The target is an ArnR1-like winged helix-turn-helix domain-containing protein from Thermoplasmata.

Target sequence: MEEGFILSNKFRRAVFTEIVAGEHNVGRISKKHHIPLAIAEKTIKELVGAGIVKEENNRYTLTPDGEKVADKIRNQEL

Starting minibinder: SDFEEIQLKFFEYLNRLNSGIVKKFADDVLALMRRKGIPESVLRRVAALKARARRARTNDEYQDIMLEIYKAAEAAQ

Structure prediction before any mutation:
Amino acid sequence: MEEGFILSNKFRRAVFTEIVAGEHNVGRISKKHHIPLAIAEKTIKELVGAGIVKEENNRYTLTPDGEKVADKIRNQEL
Amino acid sequence: SDFEEIQLKFFEYLNRLNSGIVKKFADDVLALMRRKGIPESVLRRVAALKARARRARTNDEYQDIMLEIYKAAEAAQ
């Protein structure tokens, strides 16, 4: 389940949360969260590899599966 | 490069963190810093992070310490 994949790693939590909030640029995520760019890039590529984020010309957005995962995490927090 | 090797170790170790793995990563970074002639004040910061790993209890705490060690190595390159 992708929820555990995200929630168990603080870098995945931070990056995924930003993508859900409408941020699409990994460099801005890196600066905002004080995460070295190499770590943020590796992290977002893991999310792409898991099929929950997609990349088009350095723009990162949720896939339909990513939207489902975001909803599941939101529901668990309630 | 030596820093690229540190990056690879960071990502590998992040998959299975415990106090021993964090200490091992700190030692790898200290060894790199000594080879580069990095000032003792910087080495002491990494040594303090290594000591902090002994008291850590959660995966999030281990990840926080790992990140600070990584940043020290990045700044030293």

All structures and outcomes here are computed predictions, with no laboratory measurement behind them.

## Design 1

Problem: With the starting binder as the baseline, what does L67Q/K71R in helix 4 do?

Solution: It is predicted to destabilize the complex. Q67 adds hydrogen bonds to target K10 and the H34 backbone, but puts a polar amide against target F11 and P36. R71 keeps its bond to that backbone while leaving P36. The new bonds may not repay the poorer nonpolar packing.

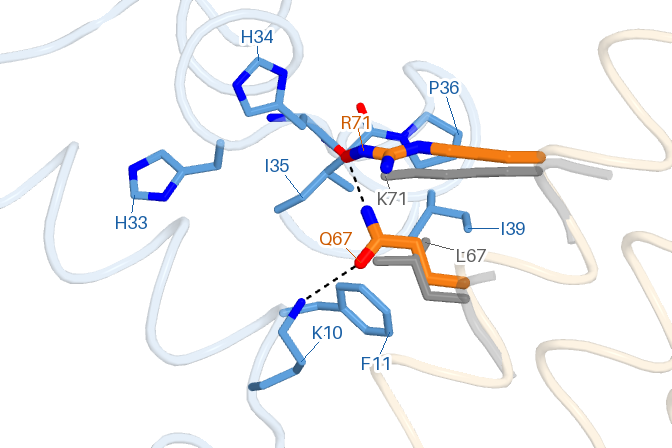
L67Q/K71R, with old side chains gray, new ones orange, and target residues including K10, F11, H34 and P36 blue. Throughout, dashed lines are the polar contacts of just the one model drawn; the description keeps to bonds found in a majority of the models.

## Design 2

Problem: How does N15D/D27S/S41E/Y62R fare?

Solution: It is expected to enhance affinity and becomes the baseline. In a binder loop, N15 only grazes target R12, whereas negatively charged D15 forms a salt bridge with it. Binder Q63 also replaces N59 in bonding to the target S8 backbone. The other changes make no lasting contact, so the bridge is a plausible, though unisolated, cause.

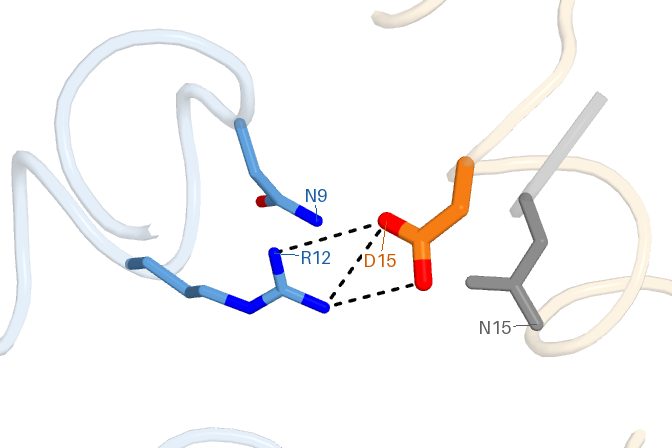
N15D beside target N9 and R12.

## Design 3

Problem: What follows from S19A/K23E in helix 2?

Solution: The design is inferior by the score. Neither position engages the target before or after, so contacts do not explain this.

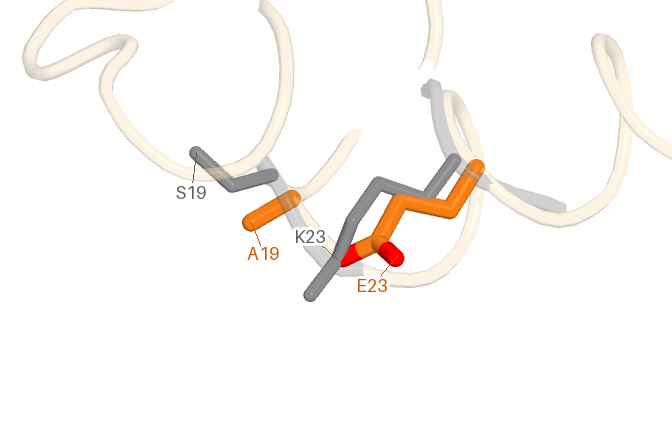
S19A/K23E, with no target residue near enough to draw.

## Design 4

Problem: What is the effect of L67R/Y70F in helix 4?

Solution: Affinity is expected to fall sharply, and the binder cannot be placed reliably. In the baseline, L67 and Y70 together cover target F11, P36 and I39. A charged arginine probably suits this nonpolar patch poorly, though losing the tyrosine hydroxyl may also matter.

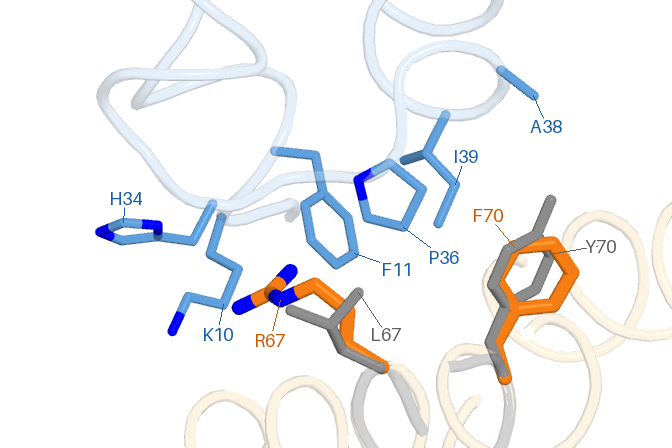
L67R/Y70F overlaid on the baseline pose near target F11, P36 and I39.

## Design 5

Problem: How does F11M/K71Q compare with the baseline?

Solution: It is about level by the score and is not kept. In helix 1, flexible M11 preserves packing against target I39 and K42 and adds T43, while binder L14 gains contact with target N9. Q71 loses the bond to the target H34 backbone. Gains and losses may cancel.

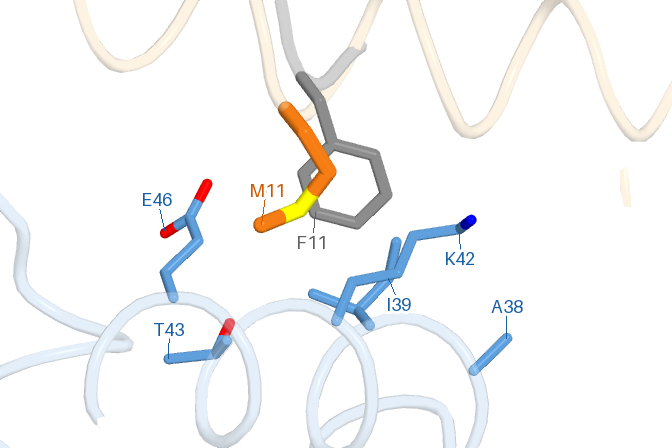
Binder F11M beside target I39, K42 and T43.

## Design 6

Problem: What happens with L14I/Q63H?

Solution: The pair is predicted to stabilize the complex and is carried forward. Like leucine, I14 in helix 1 rests against target F11. H63 in helix 4 trades backbone hydrogen bonds for broader packing over target N9, K10 and F11. Binder D15, N59 and D60 gain contacts with target N9, S8 and K10, respectively, suggesting a closer overall fit.

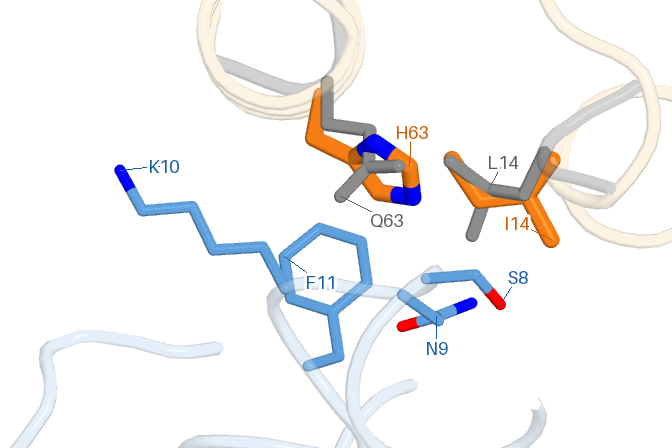
L14I/Q63H with target S8, N9, K10 and F11.

## Design 7

Problem: Where does F11I/D64V/K71S/E74Y lead?

Solution: It is far inferior by the score, with no dependable binding geometry. The changes remove an aromatic ring from target I39 and K42, an acid from target K10, and the lysine that reaches target H34. Any of these losses could contribute.

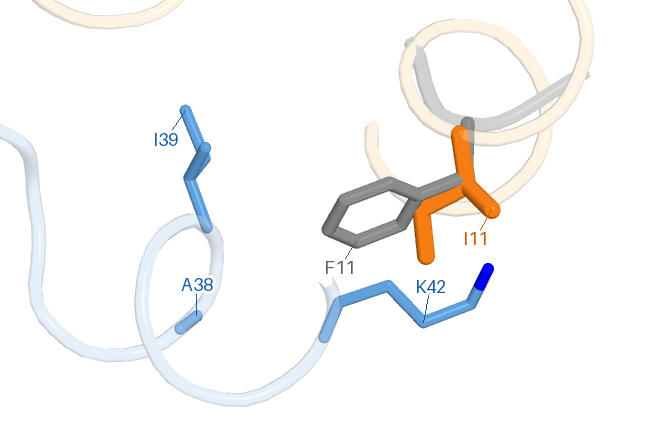
Binder F11I overlaid on the baseline pose near target A38, I39 and K42.

## Design 8

Problem: What does K24E/H63Q do?

Solution: This design is superior by the score and becomes the baseline. Q63 regains hydrogen bonds to the backbone of target S8 and K10, while E24 in helix 2 has no persistent target partner. Glutamine's amide may suit this site better than histidine, which would point to I14 as the useful change in design 6, but neither is tested alone.

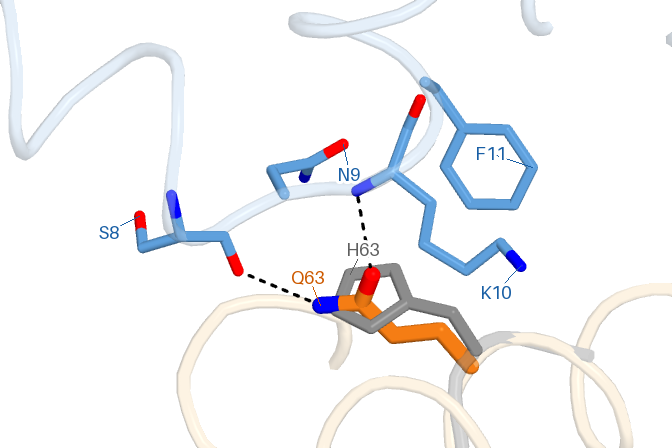
H63Q beside target S8, N9, K10 and F11.

## Design 9

Problem: How does the complex respond to D15H/D60Q/Q63H/D64Q?

Solution: It is predicted to be strongly destabilized, and its arrangement is uncertain. Baseline D15, D60 and D64 pair with target R12, R13 and K10, respectively. Replacing all three acids probably removes much of the attraction to this positive surface.

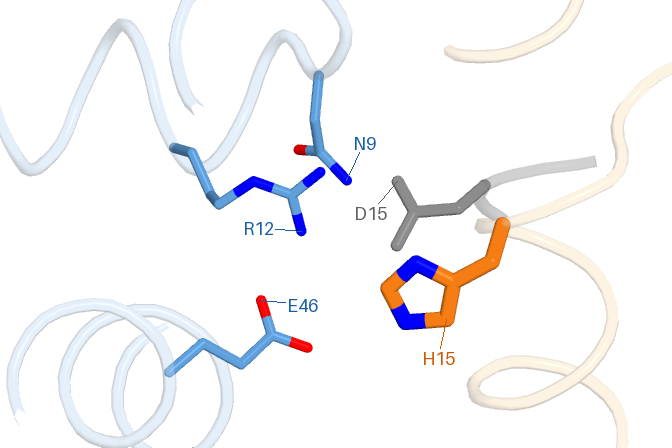
D15H overlaid on the baseline pose near target N9, R12 and E46.

## Design 10

Problem: What comes of I14L/D64E?

Solution: The pair is expected to reduce affinity greatly. L14 still meets target F11, and the longer E64 keeps the salt bridge to target K10 but no longer packs against it. Binder D15 and N59 lose their hydrogen bonds to target N9 and S8. Side-chain shape seems to matter even when the chemistry is conserved.

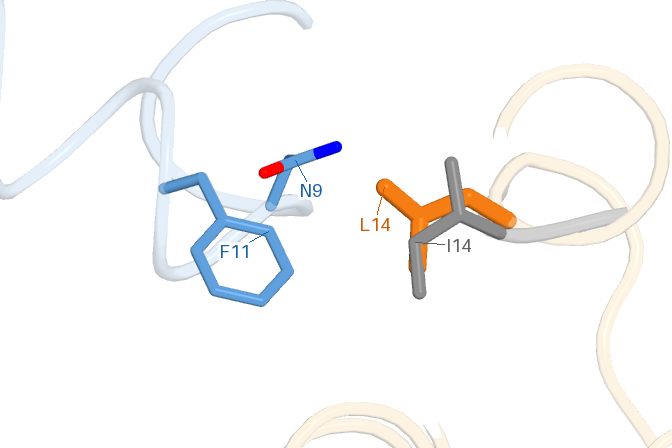
I14L beside target N9 and F11.

## Design 11

Problem: How does F11Y/A48E/I65V/K71H perform?

Solution: By the score, it is much inferior. Y11 adds a hydrogen bond to the target A38 backbone, but H71 and N59 lose backbone bonds to target H34 and S8. These losses may outweigh the gain, and E48 and V65, though outside the interface, could affect the binder's fold.

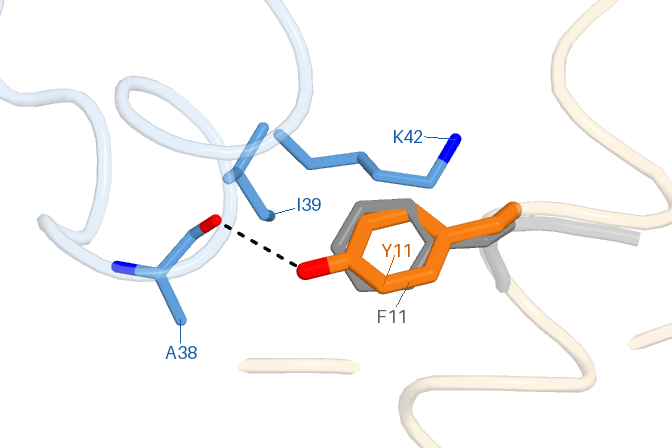
Binder F11Y with target A38, I39 and K42.

## Design 12

Problem: What results from F11W/D60Q/Q63L/K71R?

Solution: A large destabilization is predicted, leaving the binder's position unresolved. Q60 lacks the charge that pairs with target R13, and leucine's side chain cannot replace the bonds from binder Q63 to target S8 and K10. The bulkier W11 might also fit poorly.

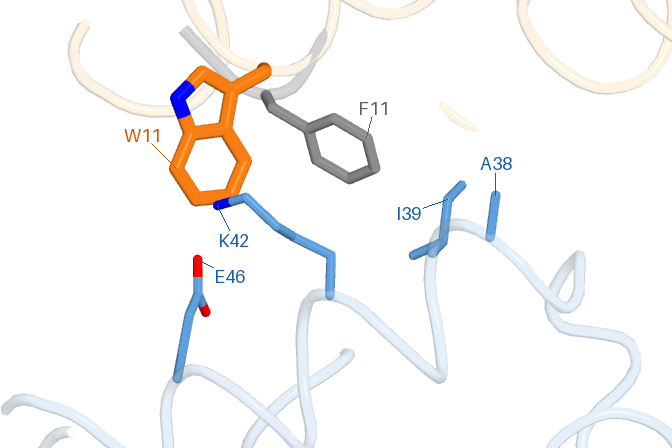
Binder F11W overlaid on the baseline pose near target I39 and K42.

## Design 13

Problem: Where does D2E/F11Y/R34E/K71N stand?

Solution: It is inferior by the score. Y11 again bonds to target A38, and binder N59 again lets go of target S8. N71, probably too short, loses the bond to target H34 and only brushes P36. E2 and E34 make no regular target contact.

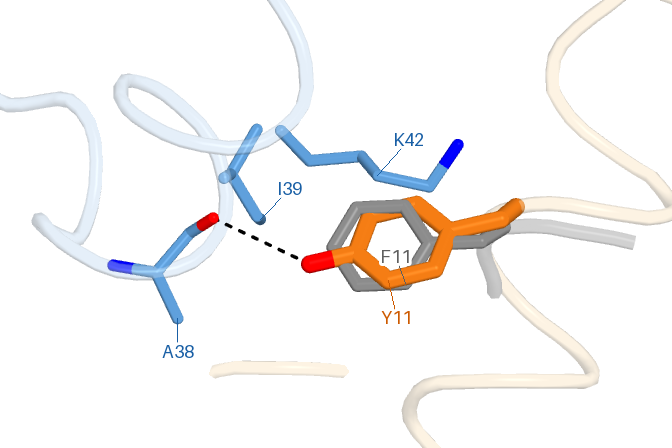
Binder F11Y beside target A38, I39 and K42.

## Design 14

Problem: What is the outcome of F11N/D15H?

Solution: Much lower affinity is expected, and no trustworthy pose emerges. Small, polar N11 is probably a poor substitute for the ring lying against target I39 and K42, and H15 gives up the negative charge facing target R12.

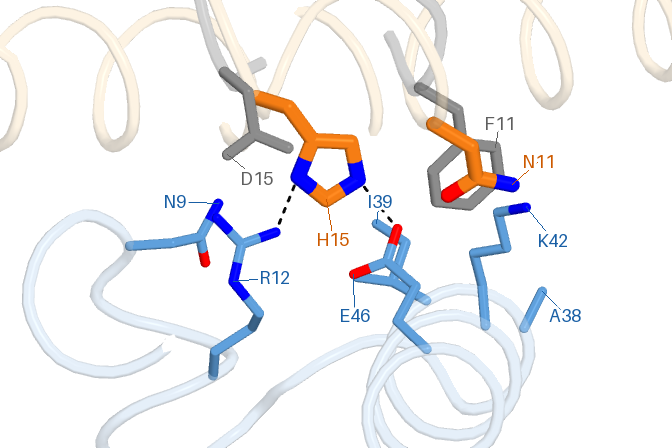
Binder F11N/D15H overlaid on the baseline pose near target R12, I39 and K42.

## Design 15

Problem: How does F11L/I14A/A26V/K71W turn out?

Solution: It is predicted to destabilize the complex substantially. L11 still lies against target I39 and K42, and W71 keeps the backbone bond while spreading over target H34, I35 and P36. However, A14 no longer reaches target F11, binder Q63 loses its bond to target S8, and binder D64 stops packing against target K10. Extra contact elsewhere apparently cannot compensate.

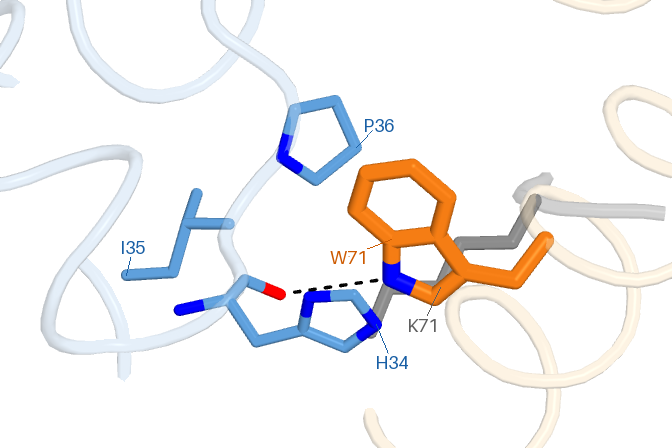
K71W beside target H34, I35 and P36.

## Design 16

Problem: What does D60N/D64L in helix 4 do?

Solution: It is expected to reduce affinity. N60 only skims target K10 and R13, and L64 retains just the packing against K10. Both salt bridges disappear, suggesting that similar size cannot stand in for charge.

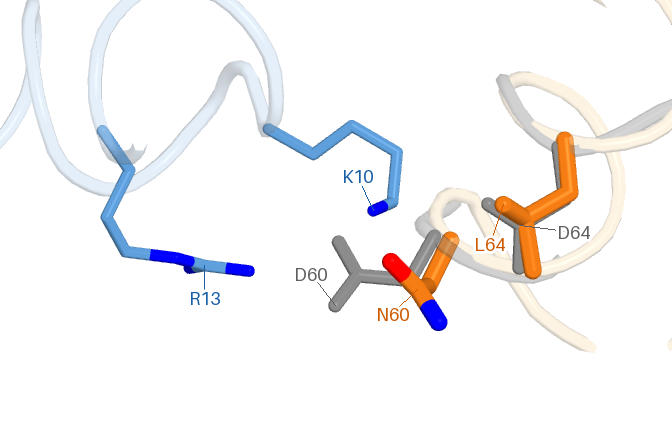
D60N/D64L with target K10 and R13.

## Design 17

Problem: How does D15Y/D64Y compare?

Solution: It is far inferior by the score, with no reliable placement on the target. Bulky neutral rings replace the acids paired with target R12 and K10, so lost attraction and crowding are both possible causes.

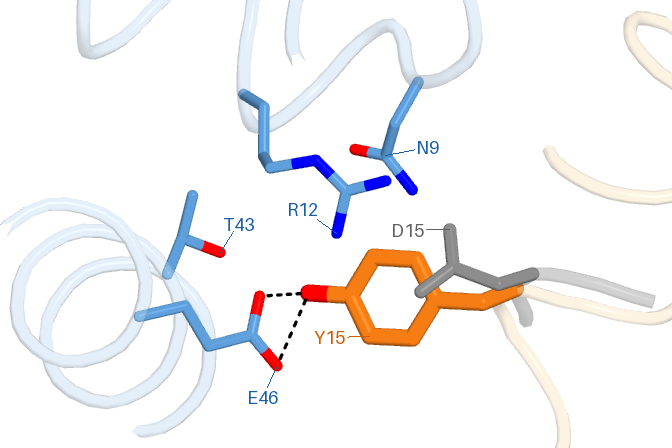
D15Y overlaid on the baseline pose near target N9, R12 and E46.

## What the predictions favor

Design 8 is the best overall and is far superior to the start by the score. It carries L14I/N15D/K24E/D27S/S41E/Y62R.

Final sequence: SDFEEIQLKFFEYIDRLNSGIVKEFASDVLALMRRKGIPEEVLRRVAALKARARRARTNDERQDIMLEIYKAAEAAQ

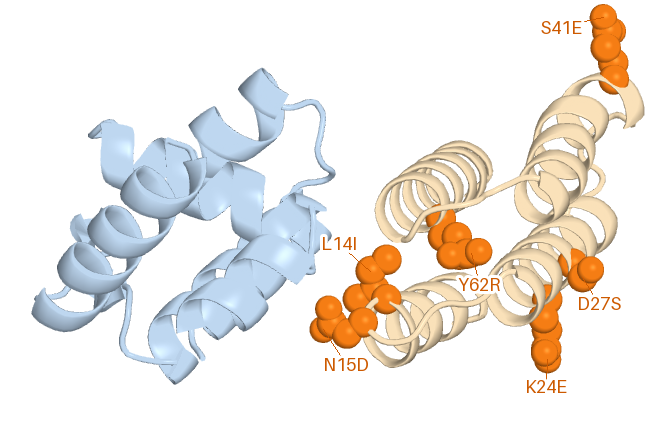
The final complex, with the target pale blue, the binder pale orange, and side chains that differ from the start as orange spheres.

The predictions favor a binder that pairs acids with the target's positive residues while covering its nonpolar patch. Aspartates at binder positions 15, 60 and 64 meet target R12, R13 and K10. The hydrophobic and aromatic side chains of binder F10, F11, I14, L67 and Y70 cover target F11, P36 and I39, with methionine possibly tolerated at position 11. The amides of binder N59 and Q63 and the long K71 supply hydrogen bonds to the target backbone at S8, K10 and H34.

Because every design combines changes, lessons about single positions remain inferences. The predictions argue against neutralizing the three acids, putting polar or charged groups at binder position 67, shrinking I14, or pursuing new contacts at the expense of the existing backbone bonds.